# A nanobody against a HicB family antitoxin

The surface this nanobody covers is one face of a helix, together with the loop that follows it and a neighbouring loop and strand. It belongs to a type II toxin-antitoxin system HicB family antitoxin from Gammaproteobacteria, and the sequence may represent a single domain.

Target: MFDPTEYNITIRKVIIDGESVFEATIKELPDVAEYADSYSEAYELAIDTIETAAAMFAQAGKPFPSPYKQEQDYCATPILGYT

Starting nanobody: QVQLVESGGGLVQPGGSLRLSCAASGSVFSLVSMGWYRQAPGKQRELVAHIDSDGRIDYADSVKGRFTISRDNAKNTVYLQMNSLKPEDTAVYYCNEELTVPGGSGRYFPLGYESWGQGTQVTVSS

Predicted starting complex, target first:
Amino acid sequence: MFDPTEYNITIRKVIIDGESVFEATIKELPDVAEYADSYSEAYELAIDTIETAAAMFAQAGKPFPSPYKQEQDYCATPILGYT
Amino acid sequence: QVQLVESGGGLVQPGGSLRLSCAASGSVFSLVSMGWYRQAPGKQRELVAHIDSDGRIDYADSVKGRFTISRDNAKNTVYLQMNSLKPEDTAVYYCNEELTVPGGSGRYFPLGYESWGQGTQVTVSS
Repeated sequence: MFDPTEYNITIRKVIIDGESVFEATIKELPDVAEYADSYSEAYELAIDTIETAAAMFAQAGKPFPSPYKQEQDYCATPILGYT
Repeated sequence: QVQLVESGGGLVQPGGSLRLSCAASGSVFSLVSMGWYRQAPGKQRELVAHIDSDGRIDYADSVKGRFTISRDNAKNTVYLQMNSLKPEDTAVYYCNEELTVPGGSGRYFPLGYESWGQGTQVTVSS
């Protein structure tokens, strides 16, 4: 099931032309850079971008990049005893 | 796999015209920006004309008013109409496509998936 919040989004404050703005980048979509006046707005733009890209890939019948898996240490992985 | 096949190149006299075509297969054509680039011997490849997925067009200054790029999404084809050709236009012309997405801000961003054709020779000589 597609969940855009599983993608690796990095948000940081940057200075552009003497003004502080928030930059959102996406590890799986490395040429995307969204800018906004707040952290939450930058995150929402990144989420919107991921959703739009995924929808366009689906319309075209192409597989969309999966979220990069976080590095997993066997002992650090939450072991869910559900199975 | 995206495959781009250029055609329409050849030998033409100065002042003549040629129409290049680039047919794409395996492409998500509605999602791609298309471009024509050229490379003369001993020179760097340079952009000639570009048309993005929403139809915005850009030309190199050296070809403005003489070349026209267009796309036919139903045929998965991009064209370059080259008029008033000069010897300086002699080069191998390459078709390029790049997968893009409209961002939440409305700007298009490349997605890191790019394909190139093999090139077609254009020679302008008397």

All structures and outcomes here are computed, not measured, with each substitution judged from the modelled interface. Numbering is sequential along each chain and follows no antibody convention. Substitutions are always in the nanobody, and each mutant is built from and compared with the reference, the best design so far.

## CDR3 and CDR1 at the helix and strand

With Gly103 to Pro and Leu111 to Ile, both in CDR3, the modelled complex seems more loosely bound. Neither the starting design nor this mutant docks convincingly, so there are no contacts to explain the difference.

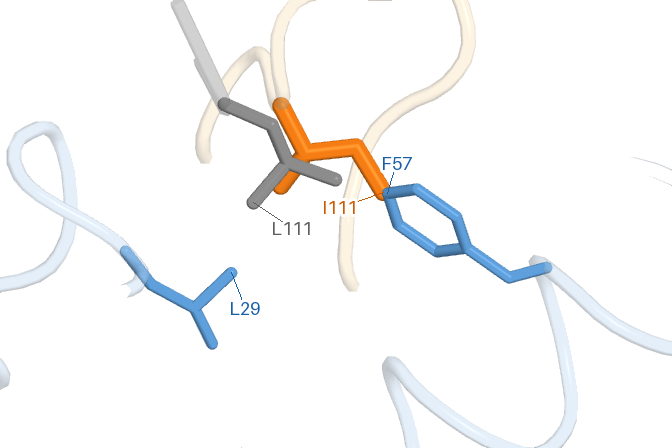
Leu111 to Ile near target Leu29 and Phe57, with the old side chain gray, the new one orange and target residues blue. Dashes in these pictures mark polar contacts in a single prediction; the discussion ignores those that don't recur across predictions.

Predicted binding after Leu31 to Ile in CDR1 and Gly104 to His in CDR3 is stronger, and a defined complex appears. Ile31 rests against the target's Met56. His104 hydrogen-bonds to the target's Glu34, Asp48 and Thr49, adds a backbone-mediated bond to Glu34, and lies against Leu45. An imidazole can donate and accept hydrogen bonds, which should suit this acidic site between strand and helix, though the pairing prevents us from dividing the credit. This mutant becomes the reference.

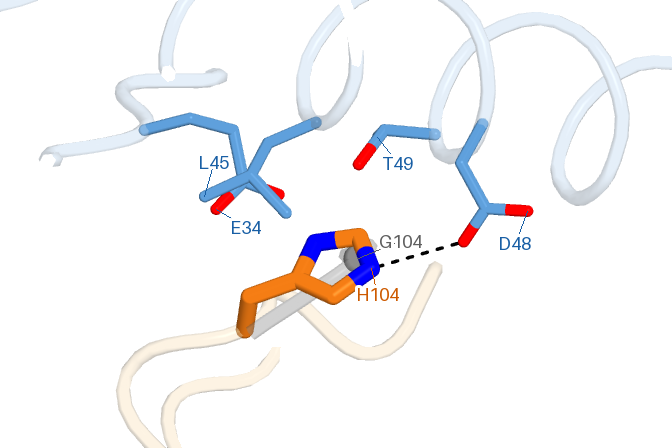
Gly104 to His among target Glu34, Leu45, Asp48 and Thr49.

When it comes to Ile31 to Tyr with Leu111 to Val, predicted binding gets worse. Ile31 sat on the target's Met56 and Leu111 on its Ala53 and Phe57, whereas the mutant has no dependable placement. Tyrosine may be too bulky, valine too short, or both.

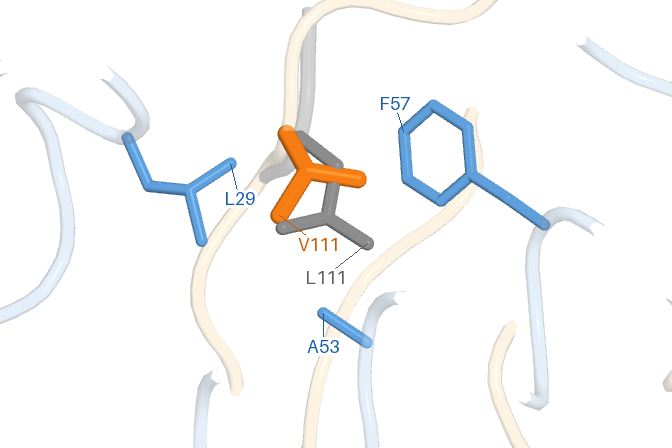
Leu111 to Val beside target Leu29, Ala53 and Phe57.

For His104 to Phe alone, predicted binding goes down, and the docking becomes uncertain. Phenylalanine keeps a flat ring but cannot make histidine's side-chain hydrogen bonds to the target's Glu34, Asp48 and Thr49. I infer that this site needs polarity as well as shape.

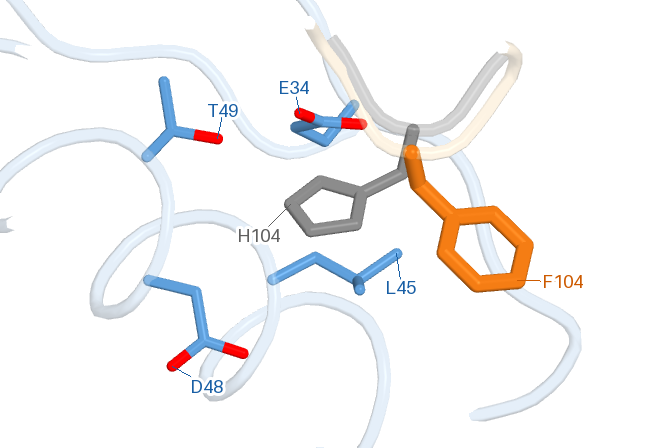
His104 to Phe with target Glu34, Leu45, Asp48 and Thr49.

## Along the CDR3 loop

With Tyr113 to Arg, the modelled complex seems looser and is no longer well defined. The tyrosine lay against the target's Phe57 and Lys62. Arginine gives up that aromatic surface and would bring a positive charge near the lysine, either of which could hurt.

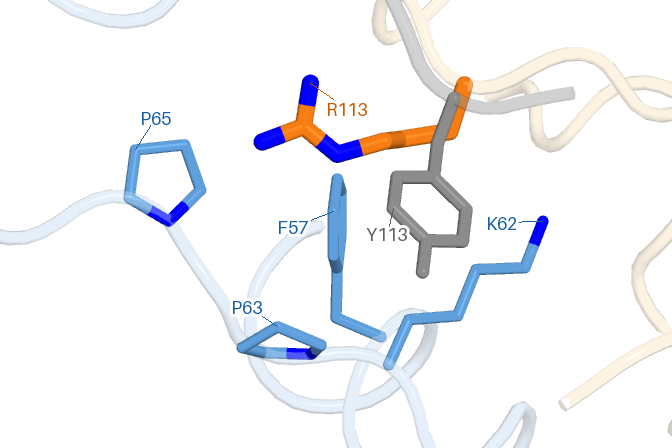
Tyr113 to Arg near target Phe57, Lys62, Pro63 and Pro65.

Binding after Ser105 to Glu is predicted to be weaker, with no reliable docking. The serine only grazed the target's Glu34, so lost contact explains little. A new carboxylate near an acidic patch may be the trouble.

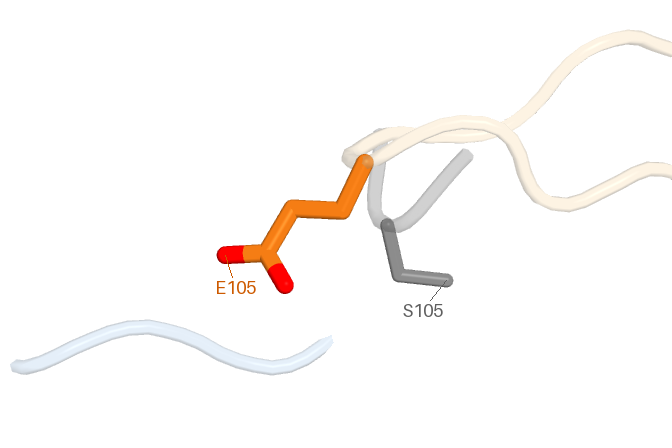
Ser105 to Glu, with no target residue close enough to draw.

As for Ile31 to Leu together with His104 to Phe, predicted binding gets much worse. The contact with the target's Met56 and the histidine's hydrogen bonds give way to an unresolved arrangement. The drop exceeds that for Phe104 alone, suggesting that isoleucine serves better than leucine at nanobody position 31, at least in this background.

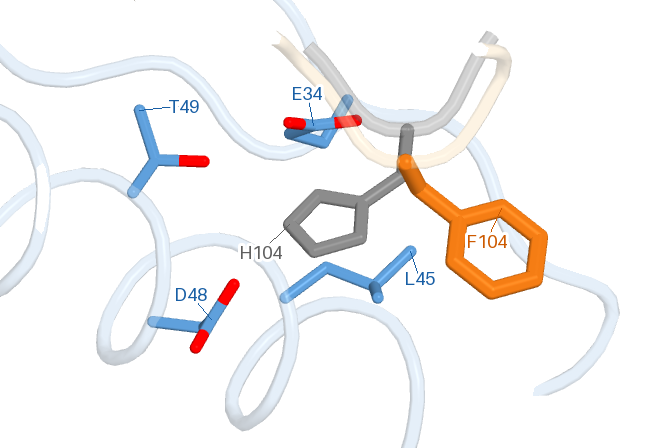
His104 to Phe, from the double mutant, facing target Glu34, Leu45, Asp48 and Thr49.

For Leu111 to Tyr with Tyr113 to Leu, predicted binding falls, and the model cannot place the nanobody securely. Both original residues touched the target's Phe57, with the leucine also reaching Ala53 and the tyrosine Lys62. The swap preserves composition, so the location of each shape probably matters.

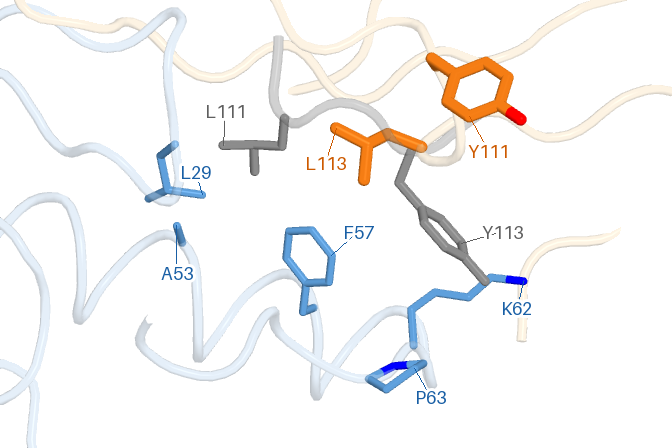
Leu111 to Tyr and Tyr113 to Leu, laid onto the earlier pose near target Ala53, Phe57 and Lys62.

With Val101 to Ile and Tyr113 to Arg, the modelled complex seems far looser and lacks a settled orientation. Val101 nestled against the target helix at Thr49, Thr52, Ala53 and Met56. Arg113 alone was less damaging, so isoleucine appears to add a penalty, perhaps because its extra carbon crowds a snug site.

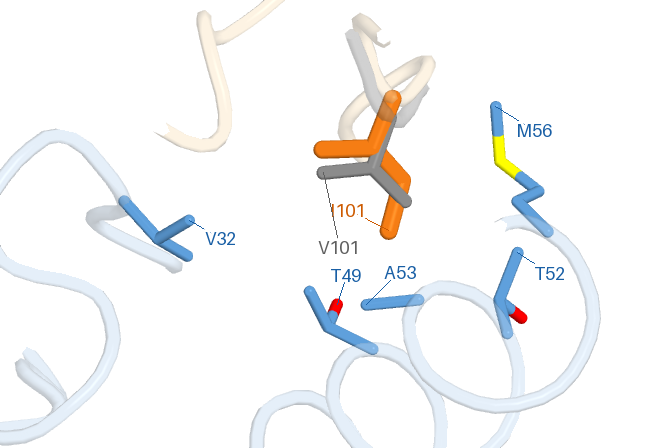
Val101 to Ile against target Val32, Thr49, Thr52, Ala53 and Met56.

## Around the target's Met56

Predicted binding after Ile31 to Val is about the same. Valine meets the target's Met56 just as isoleucine does, so either β-branched side chain seems adequate. The reference keeps Ile31.

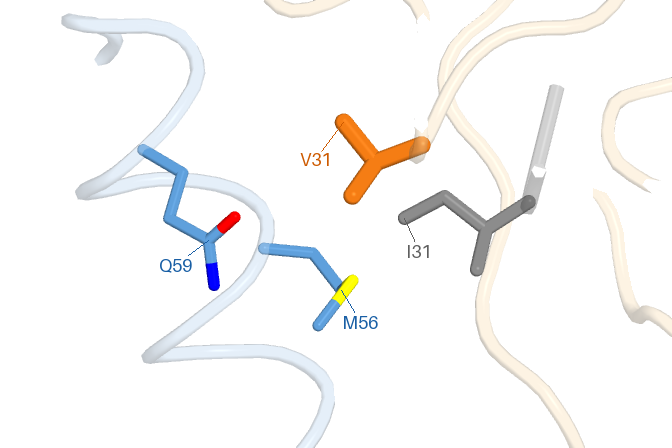
Ile31 to Val beside target Met56 and Gln59.

Turning to Ile57 to Thr in CDR2 with Pro102 to Lys in CDR3, predicted binding gets better. The contacts do not explain this. Nanobody position 57 has no persistent partner before or after, Lys102 gives up the proline's contacts with the target's Thr52 and Met56, and the nanobody's Val28 leaves the target's Gln59. Lysine might complement the target's overall negative charge, but neither substitution is tested alone. Both pass into the new reference.

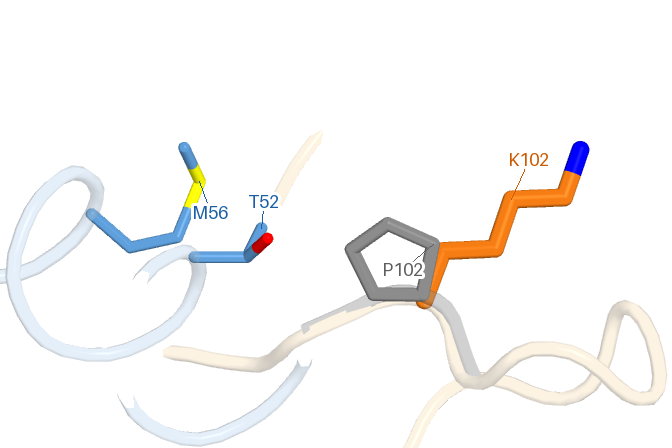
Pro102 to Lys near target Thr52 and Met56.

## CDR3 across the target's loop and helix

For Ser105 to Arg with Phe109 to Ser, predicted binding drops sharply, leaving no trustworthy docking. Ser105 merely brushed the target's Glu34, but Phe109 covered its Asp31 and Val32. Losing that broad ring is a plausible cause, although the arginine may contribute.

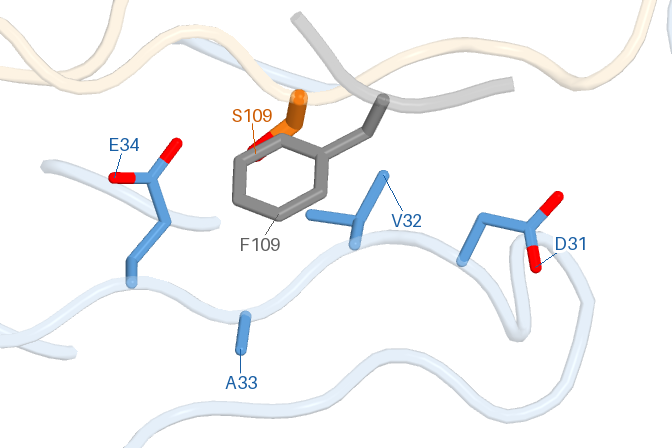
Phe109 to Ser beside target Asp31, Val32, Ala33 and Glu34.

With Gly103 to Phe and Leu111 to Val, the modelled complex seems much more loosely bound and poorly defined. Gly103 made only glancing contact with the target's Glu34, but a large side chain could obstruct the loop next to His104. Valine may also fall short of the target's Ala53 and Phe57, and the two effects cannot be separated.

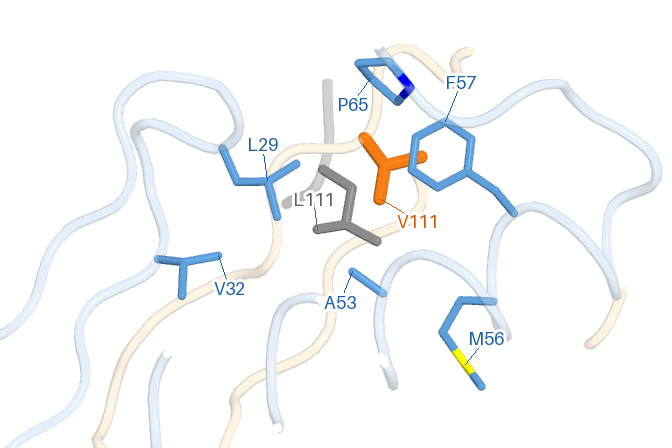
Leu111 to Val, laid onto the earlier pose near target Leu29, Ala53, Met56 and Phe57.

Predicted binding after Val101 to Ser and Tyr113 to Asp is far weaker, and the placement is again unclear. Valine lay on the target's Thr49, Thr52 and Ala53, and tyrosine on its Phe57 and Lys62. Both replacements remove nonpolar surface, and any attraction between aspartate and that lysine apparently fails to compensate.

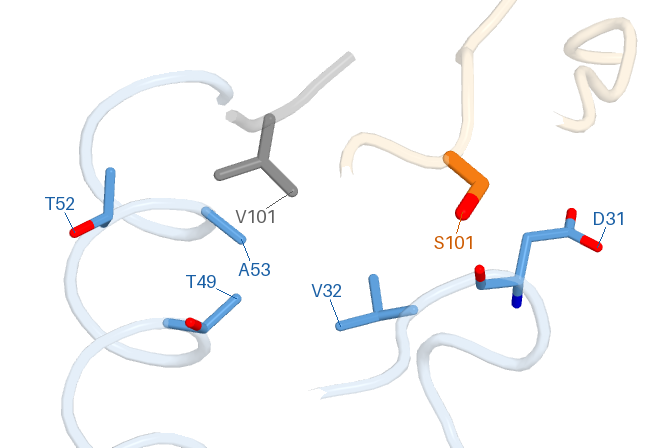
Val101 to Ser, laid onto the earlier pose near target Thr49, Thr52 and Ala53.

## CDR2 and the edge of the interface

When it comes to Ser53 to Pro in CDR2, predicted binding gets much better. Neither residue makes lasting contact with the target, so the effect is presumably indirect. Proline restricts the backbone and may steady CDR2 or the loops beside it. This mutant becomes the reference.

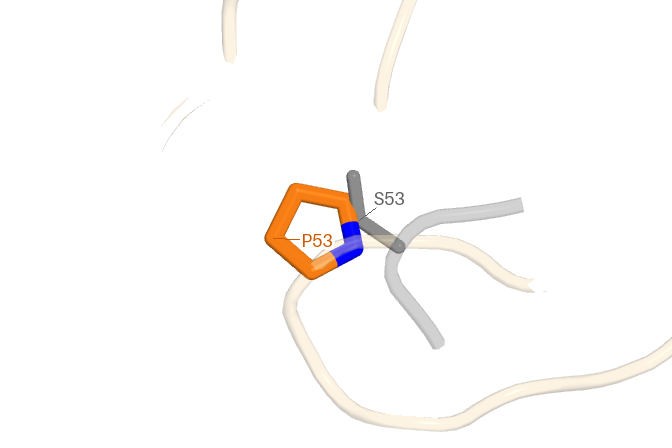
Ser53 to Pro, with no target residue near enough to show.

For Phe109 to Arg, predicted binding goes down. Phenylalanine lay across the target's Asp31 and Val32, whereas arginine hydrogen-bonds to the Asp31 backbone and the nanobody docks differently. One polar bond seems a poor exchange for the ring's packing.

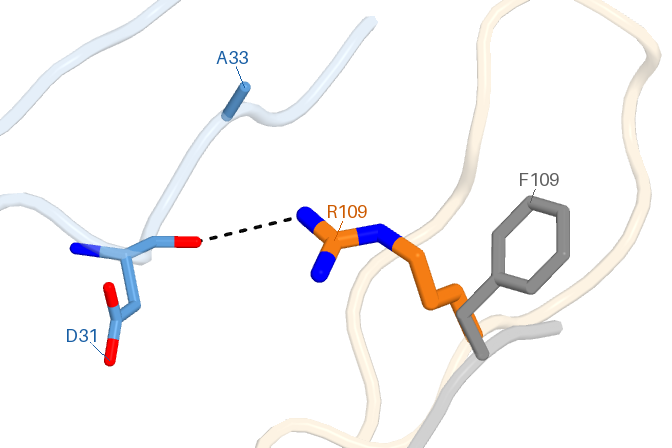
Phe109 to Arg near target Asp31 and Ala33, with the old binder laid onto the new pose.

## The interface as a whole

The best design is the Ser53 to Pro mutant, which also carries Ile31, Thr57, Lys102 and His104. It has a well-defined modelled interface and is predicted to bind far better than the starting nanobody.

Final nanobody: QVQLVESGGGLVQPGGSLRLSCAASGSVFSIVSMGWYRQAPGKQRELVAHIDPDGRTDYADSVKGRFTISRDNAKNTVYLQMNSLKPEDTAVYYCNEELTVKGHSGRYFPLGYESWGQGTQVTVSS

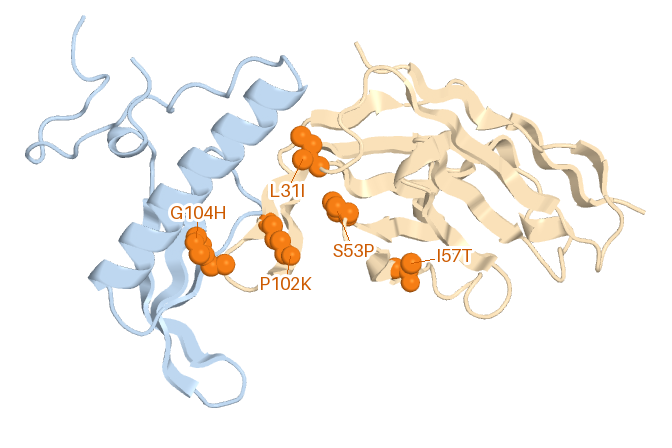
The final complex, with the target pale blue, the nanobody pale orange and side chains that differ from the start as orange spheres.

The predictions favor a histidine at nanobody position 104, hydrogen-bonding to the target's Glu34, Asp48 and Thr49, with nonpolar side chains covering the rest of the helix face. Compact Val101 fits the target's Thr49, Thr52 and Ala53, Leu111 meets its Ala53 and Phe57, and isoleucine or valine at nanobody position 31 suits its Met56. Leu99, never varied, spans the target's Met56, Phe57 and Ala60.

Rings are favored at the margins: Phe109 on the target's Asp31 and Val32, Pro110 alongside on Asp31, and Tyr113 against Lys62, to which it hydrogen-bonds in the final model. Away from direct contact, the predictions favor Pro53 and, as a pair, Thr57 and Lys102.

They argue against a nonpolar ring at nanobody position 104, glutamate at 105, and arginine at 109 or 113. Replacing Val101, Gly103 or Leu111 also looks unpromising, though that evidence comes only from double mutants.